Shaping a nanobody against an endonuclease domain

A lysine on one of the target's helices meets a pair of aspartates on the starting nanobody, at a site where helical surface adjoins loops. The target is an endonuclease domain-containing protein from Chitinophagaceae.

Target sequence: MEAPKKRHGYYHASASQFVGRLSFAQQHRQGPTKAERALWQKLKGNKICGCAFRRQFIIDRYIVDFVCLDRRLIIEVDGDYHLTLEQMERDKERADDLEALGFRVIRFRNEEVLQRMHQVLQVITKHLLNPHTPQS

Starting nanobody: QVQLVESGGGLVQAGGSLRLSCVVSGSISSTYVMGWYRQAPGKQRELVAAIFSDGDTFYVDSVKGRFTISKDNAKKTVYLQMNSLKPEDTADYFCNLRDLSRDIESVWGQGTQVTVSS

Folding the sequences together gives this model.
């Protein structure tokens, strides 16, 4: 696989790491969900606080739904699945790994995005205005 | 059509206080953010403080402890109480509204000048 000419599409990974990091955790994801498409319409074009969001972006070994690199903010839209203790542990490990790289991770469920978009946008706006990075 | 009208600017000595007001005319949703921005000559417009419809507030570091943003829902008015003013606070101050239930990026007022003399 060819490395990107400019750091489009991934962060903190080589091109070969990118292919290897299309990991099992991301491989069952089909194209953008309805909720992801709806949220993208609100984020694209730097509409929220002038922030440039990327989608389906590689950071470390993960593909994240949305990221603003300048504000170190990652947004995840979670699908419908039962939260087992094992899945909660994997979600925490993912969040911890991304936070160790200086990113904040916030999560929304599909129904929040589809039914309460304005509340989702309010939370996102608060994080963009106050770039608190957790101390660890 | 939403409009914003600022008032309360003026000339004040360093160490003094001013209170800016921003009156919203028209209809706004239950979910919004309003903010005060300022622009000094030759500089870019910068955020000073913001208040969300749920009451949460936000301040840039340079004004924390000196400025207070608040709102009066009945009067549809957002205030910026500016205390311990410094010459560096001299700028045009603009009110901004983003209605998060609408596909409108921002509404701006015309601004009010604040001048802080030493």
């Amino acid at each position: 696989m060819e490395a990107p000419k400019k750091r489009h599409g991934y962060y903190h990974a080589s091109a070969s790491q990118f292919v290897g990091r299309l990991s099992f955790a991301q491989q069952h994801r089909q194209g953008p969900t309805k909720a992801e498409r709806a949220l993208w319409q609100k984020l694209k074009g730097n509409k929220i606080c002038g922030c440039a969001f990327r989608r389906q972006f590689i950071i470390d070994r993960y593909i994240v739904d949305f990221v603003c690199l300048d504000r170190r903010l990652i947004i995840e839209v979670d699908g419908d699945y039962h939260l087992t203790l094992e899945q909660m542990e994997r979600d925490k490990e993912r969040a911890d790994d991304l936070e160790a790289l200086g990113f904040r991770v916030i999560r929304f469920r599909n129904e929040e995005v589809l039914q309460r978009m304005h509340q989702v946008l309010q939370v996102i706006t608060k994080h963009l205005l106050n770039p608190h990075t957790p101390q660890s | 059509q939403v409009q914003l009208v600022e008032s309360g600017g003026g000339l004040v000595q360093a160490g003094g206080s001013l209170r800016l007001s921003c009156v919203v005319s028209g209809s706004i949703s239950s979910t919004y953010v309003m903010g005060w921005y300022r622009q000094a000559p030759g500089k870019q417009r910068e955020l000073v403080a913001a208040i969300f419809s749920d009451g949460d507030t936000f301040y840039v570091d340079s004004v924390k402890g000196r400025f207070t943003i608040s709102k009066d829902n009945a009067k549809k008015t957002v205030y910026l109480q500016m205390n311990s003013l410094k010459p560096e606070d001299t700028a045009d101050y603009f009110c901004n509204l983003r209605d998060l239930s609408r596909d409108i990026e921002s509404v701006w007022g015309q601004g009010t000048q604040v001048t802080v003399s030493s």

Every structure and binding effect here comes from computation, and none has been measured. Numbering runs sequentially along each chain, without an antibody numbering scheme. Every swap is made in the binder, and each step is compared with the reference, the best design up to that point.

1. The binder's Arg98, in CDR3, hydrogen-bonds to the backbone of target Lys47. What does R98Y do to predicted affinity? It reduces it, and the starting design remains the reference. The variant cannot be placed on the target with confidence. A rigid aromatic ring may fit poorly beside this target loop, where a flexible side chain can adapt.

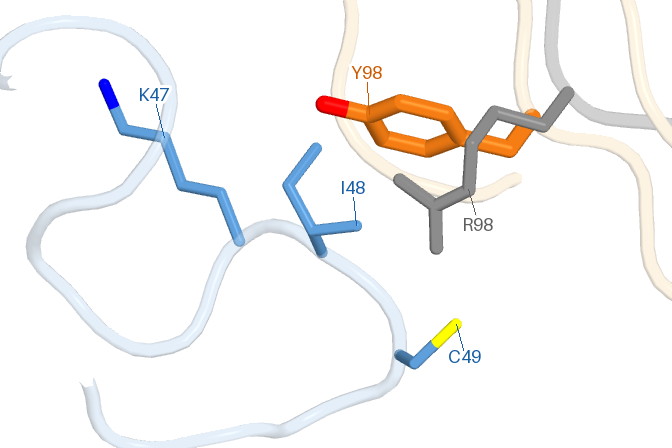
R98Y near target Lys47, Ile48 and Cys49, with the old side chain in gray, the new one in orange and target residues in blue. Throughout, dashed lines are the polar contacts of just the one model drawn; the description keeps to bonds found in a majority of the models.

2. The binder's Asp56, in CDR2, lies against target Lys126 and forms a salt bridge with it. Is complex formation predicted to be favoured or disfavoured by D56E? Disfavoured, so Asp56 stays. No reliable binding arrangement emerges. Glutamate keeps the charge but adds a methylene group, which suggests that reach matters as well as charge.

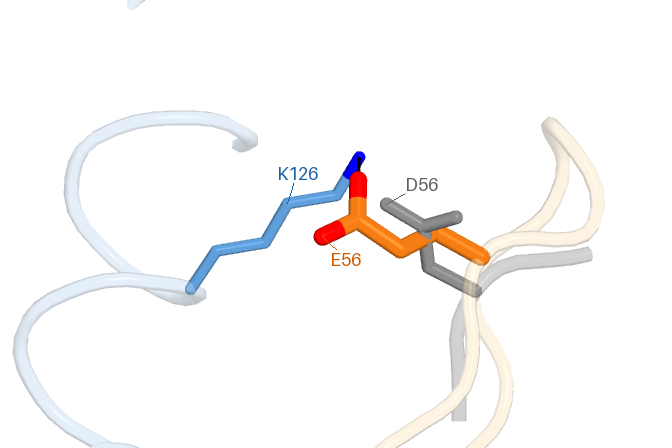
D56E beside target Lys126.

3. The binder's Phe52, also in CDR2, rests on target Gln122, Thr125, Lys126 and Leu129. Does F52Q impair modelled binding? Yes, and the swap is dropped. The variant's position on the target is uncertain. A flexible, polar glutamine probably cannot replace the broad ring that covers this face of the helix.

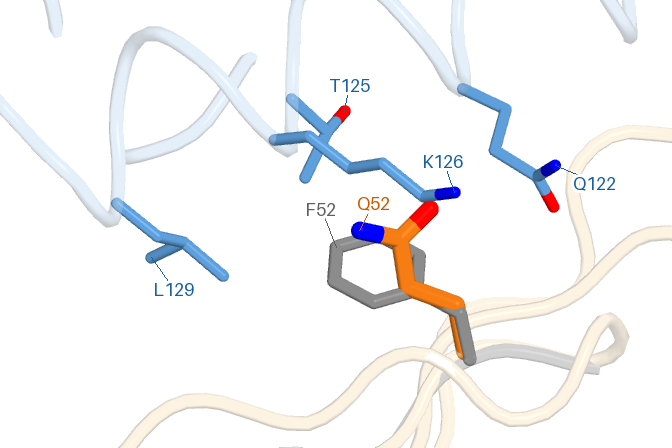
F52Q, with the variant laid onto the earlier design's pose, near target Gln122, Thr125, Lys126 and Leu129.

4. The binder's Asp56 still pairs with target Lys126. Is the D56L variant predicted to bind more strongly or more weakly? More weakly, leaving the reference unchanged. Again no dependable complex appears. Leucine has roughly aspartate's shape without its charge, so, taken with step 2, this points to a need for a short, acidic side chain.

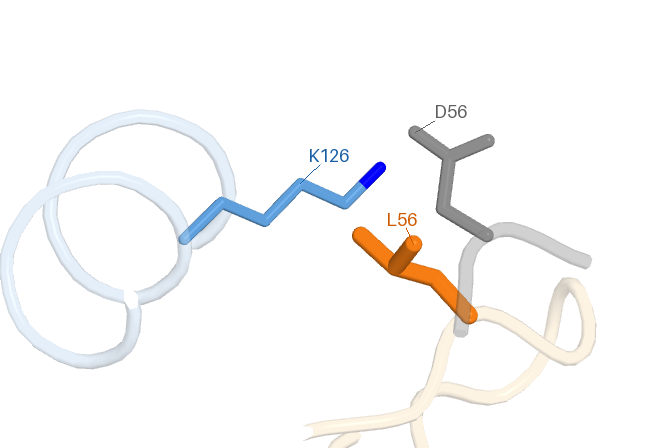
D56L beside target Lys126.

5. The binder's Phe58, at the end of CDR2, touches target Leu129 and Asn130. Should we expect F58I to boost binding? Yes, a boost is predicted, and this variant becomes the reference. Ile58 keeps those contacts and adds target Lys126. Elsewhere, binder Phe52 loses target Leu129, binder Arg98 trades its backbone hydrogen bond for contact with target Cys49, and binder Ile104 settles against target Lys47 and Ile48. The smaller, branched side chain may let the whole nanobody seat itself better.

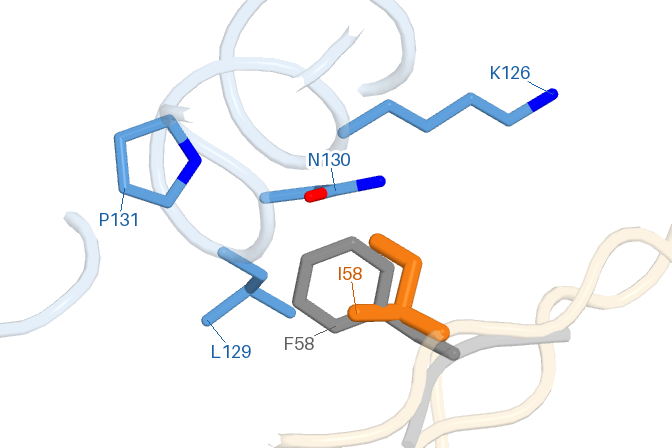
F58I near target Lys126, Leu129, Asn130 and Pro131.

6. The binder's Arg102, in CDR3, only grazes target Lys42. How does R102S affect computed affinity? It leaves it about the same, and Arg102 is retained. Ser102 makes no lasting contact with the target. The position seems too peripheral for the loss of length and charge to matter.

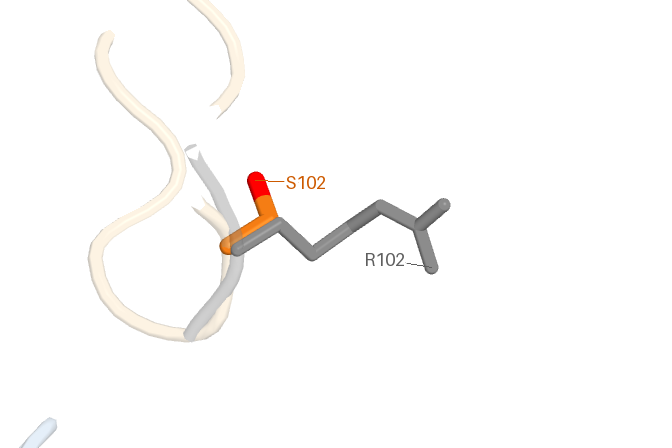
R102S, with no target residue close enough to be drawn.

7. The binder's Ile58 sits against target Lys126, Leu129 and Asn130. Does the prediction favour or disfavour the complex with I58Y? It strongly disfavours it, so Ile58 stays. The variant finds no trustworthy placement. Since phenylalanine also trails isoleucine here, an aromatic ring is probably too bulky for the end of the helix, and tyrosine's hydroxyl may add to the difficulty.

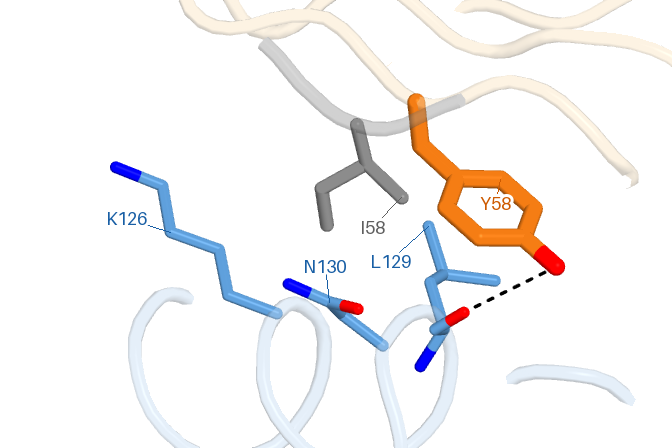
I58Y near target Lys126, Leu129 and Asn130.

8. The binder's Ile104, in CDR3, leans on target Lys47 and Ile48. Is I104R expected to impair binding? No, predicted binding is left about the same, and the reference stands. Arg104 has no persistent partner on the target. However, binder Asp103 gains a salt bridge to target Lys47, and binder Arg98 regains its hydrogen bond to that residue's backbone while leaving target Cys49. These polar contacts may offset the lost packing.

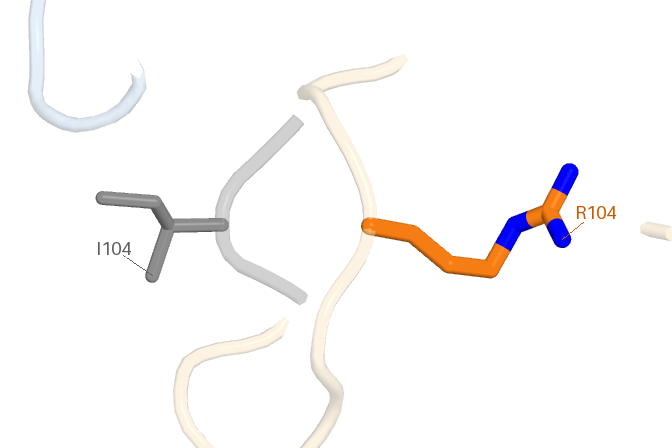
I104R, with the old binder laid onto the new pose and no target residue close enough to be drawn.

9. The binder's Phe52 now covers target Gln122, Thr125 and Lys126. Is F52W predicted to strengthen or weaken binding? To strengthen it, and Trp52 joins Ile58 in the reference. Tryptophan keeps those contacts, reaches target Leu129 and hydrogen-bonds to target Thr125. Binder Ile58 also meets target Pro131, and binder Asp61 hydrogen-bonds to target His132. The larger ring plausibly helps by covering more of the helix while offering a ring NH.

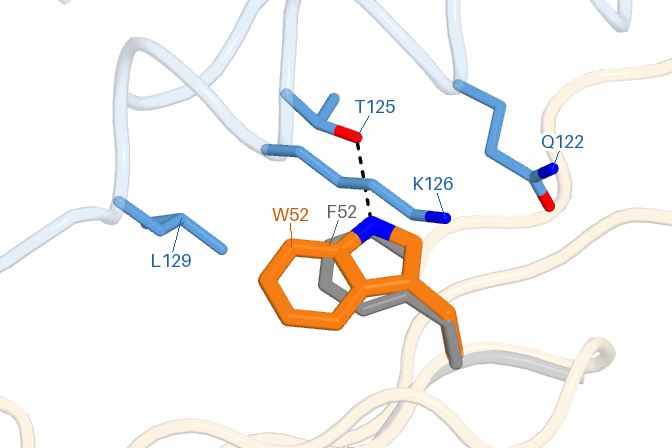
F52W against target Gln122, Thr125, Lys126 and Leu129.

10. The binder's Arg98 currently lies against target Cys49. Should R98L be expected to boost binding? Yes, the prediction improves, and Leu98 is carried forward. Leucine only brushes target Lys47, Cys49 and Thr125, so its contacts do not explain the gain. Removing a long, positive side chain near a target lysine may help, provided the replacement is less bulky than the tyrosine of step 1.

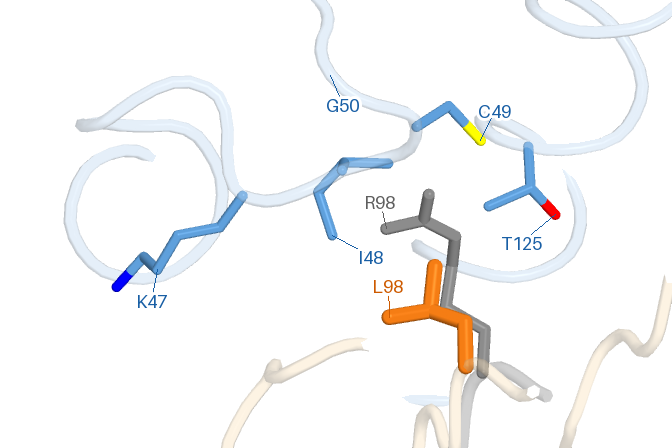
R98L near target Lys47, Ile48, Cys49, Gly50 and Thr125.

11. The binder's Ile104 still contacts target Lys47 and Ile48. What happens to predicted affinity with I104Y? It falls, and isoleucine is kept. Tyr104 forms no stable contact with the target, while binder Asp103 gains a salt bridge to target Lys47. Both things also happen with arginine in step 8, in an earlier reference, so the contacts leave the different outcomes unexplained.

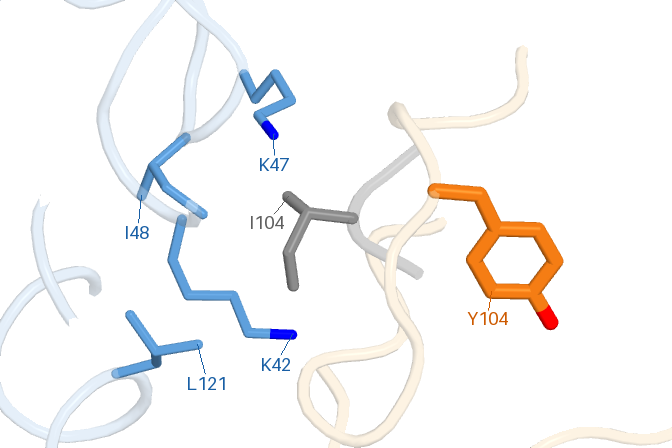
I104Y near target Lys42, Lys47, Ile48 and Leu121.

12. The binder's Trp52 spans target Gln122, Thr125, Lys126 and Leu129 and hydrogen-bonds to Thr125. Is the modelled complex favoured or disfavoured by W52F? Neither, as it fares about the same, and Trp52 stays. Phenylalanine gives up the hydrogen bond and the Leu129 contact. Binder Ile58 picks up target Lys126, while binder Leu100 loses target Thr125. Tryptophan's advantage in step 9 thus seems to depend on context, since it is not evident with Leu98 present.

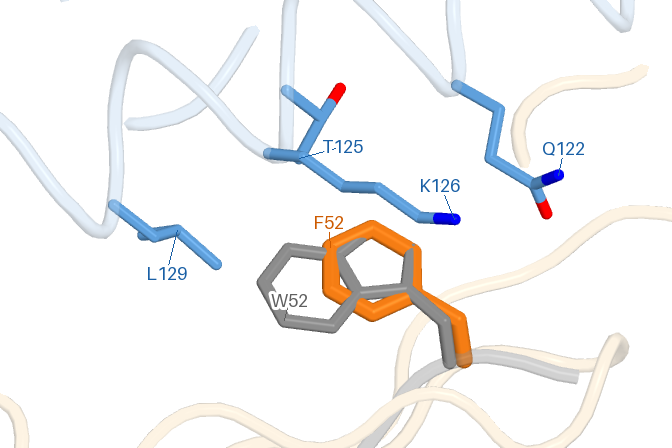
W52F against target Gln122, Thr125, Lys126 and Leu129.

13. The binder's Trp52 covers the target helix from Gln122 to Leu129, and its Asp56 bridges to target Lys126. Do W52Q and D56W together impair predicted binding? Yes, severely, and neither is kept. No credible complex is obtained. The blame cannot be divided between the swaps, though losing both the ring and the charge is consistent with steps 3 and 4.

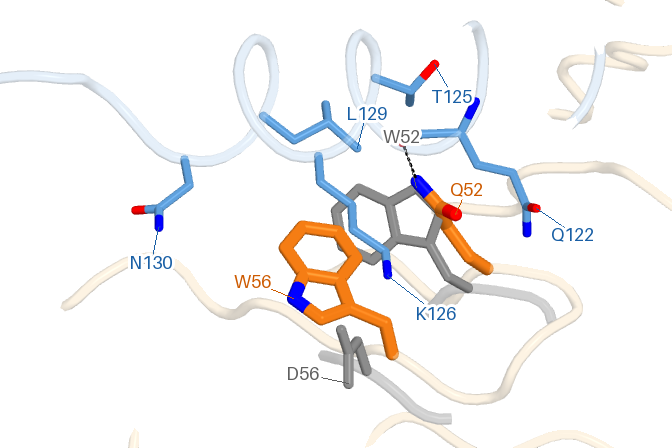
W52Q and D56W near target Gln122, Thr125, Lys126, Leu129 and Asn130.

14. The binder's Trp52 retains its contacts with target Gln122, Thr125, Lys126 and Leu129, including the hydrogen bond to Thr125. Is the W52Y variant predicted to bind more strongly or more weakly? Far more weakly, so the reference holds. Tyr52 misses Leu129 but touches the others, and it hydrogen-bonds to Thr125 and the backbone of Lys126. Binder Ser53, however, loses its hydrogen bond to target Gln122. Because phenylalanine is tolerated, the hydroxyl is the likely cause, perhaps shifting CDR2 as it finds partners.

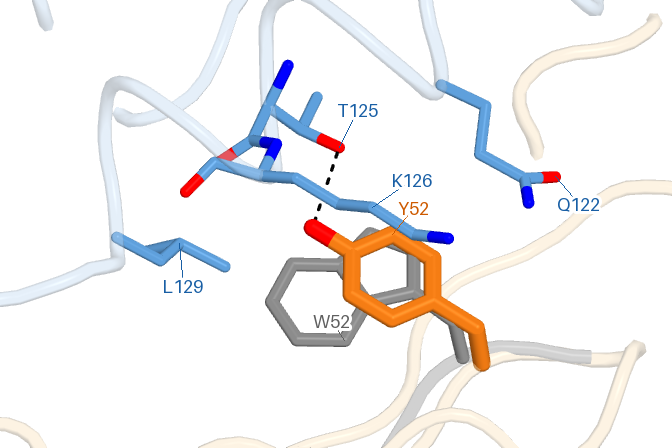
W52Y against target Gln122, Thr125, Lys126 and Leu129.

15. The binder's Leu98 lightly touches target Lys47, Cys49 and Thr125, while its Glu105, also in CDR3, has no regular contact with the target. Should we expect a boost in binding from L98Q with E105F? Yes, one is predicted, and both swaps enter the reference. Gln98 hydrogen-bonds to the backbone of target Lys47 and Cys49 and nestles against Ile48 and Cys49. Phe105 stays clear of the target, and binder Val33 gains contact with target Thr125. A neutral amide suits exposed loop backbone because it can both donate and accept hydrogen bonds, but neither swap is tested alone, so the credit belongs to the pair.

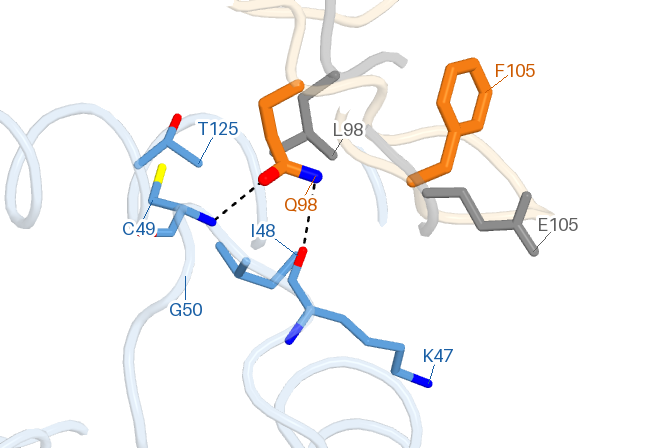
L98Q and E105F, shown with target Lys47, Ile48, Cys49, Gly50 and Thr125.

The best design overall is the one from step 15, which differs from the start by F52W, F58I, R98Q and E105F. Its predicted binding is far better than the starting nanobody's, and its interface is modelled with confidence.

Final nanobody: QVQLVESGGGLVQAGGSLRLSCVVSGSISSTYVMGWYRQAPGKQRELVAAIWSDGDTIYVDSVKGRFTISKDNAKKTVYLQMNSLKPEDTADYFCNLQDLSRDIFSVWGQGTQVTVSS

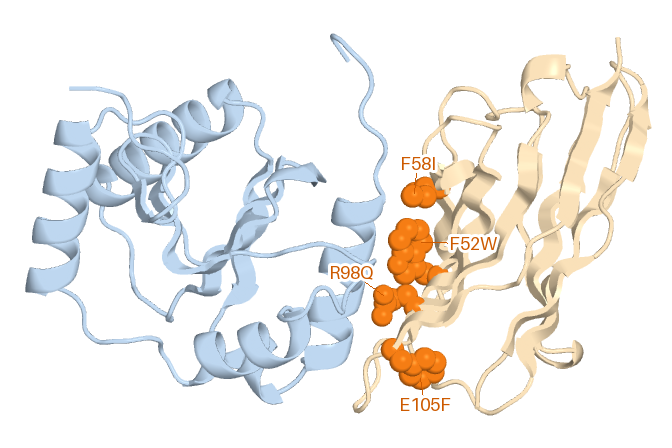
The whole final complex, with the target in pale blue, the binder in pale orange and the side chains that differ from the start as orange spheres.

Along the target helix bearing Gln122, Thr125, Lys126 and Leu129, the predictions favour tryptophan or phenylalanine at binder position 52, a short acid at 56 and a compact, branched hydrophobic residue at 58. Binder Ser53 and Asp54 hydrogen-bond to target Gln122, and Asp54 also pairs with target Lys126. Binder Thr31, Val33, Leu100 and framework Leu47 complete the packing, though none of these supporting positions is varied.

At the target loop from Lys47 to Cys49, the predictions favour an uncharged, medium-sized side chain at binder position 98, either leucine or, alongside Phe105, a glutamine that reaches the backbone. Isoleucine suits binder position 104, although arginine is tolerated, and position 102 accepts serine as readily as arginine. The predictions argue against tyrosine at binder positions 52, 58, 98 and 104, against glutamine at 52, and against lengthening Asp56 or removing its charge.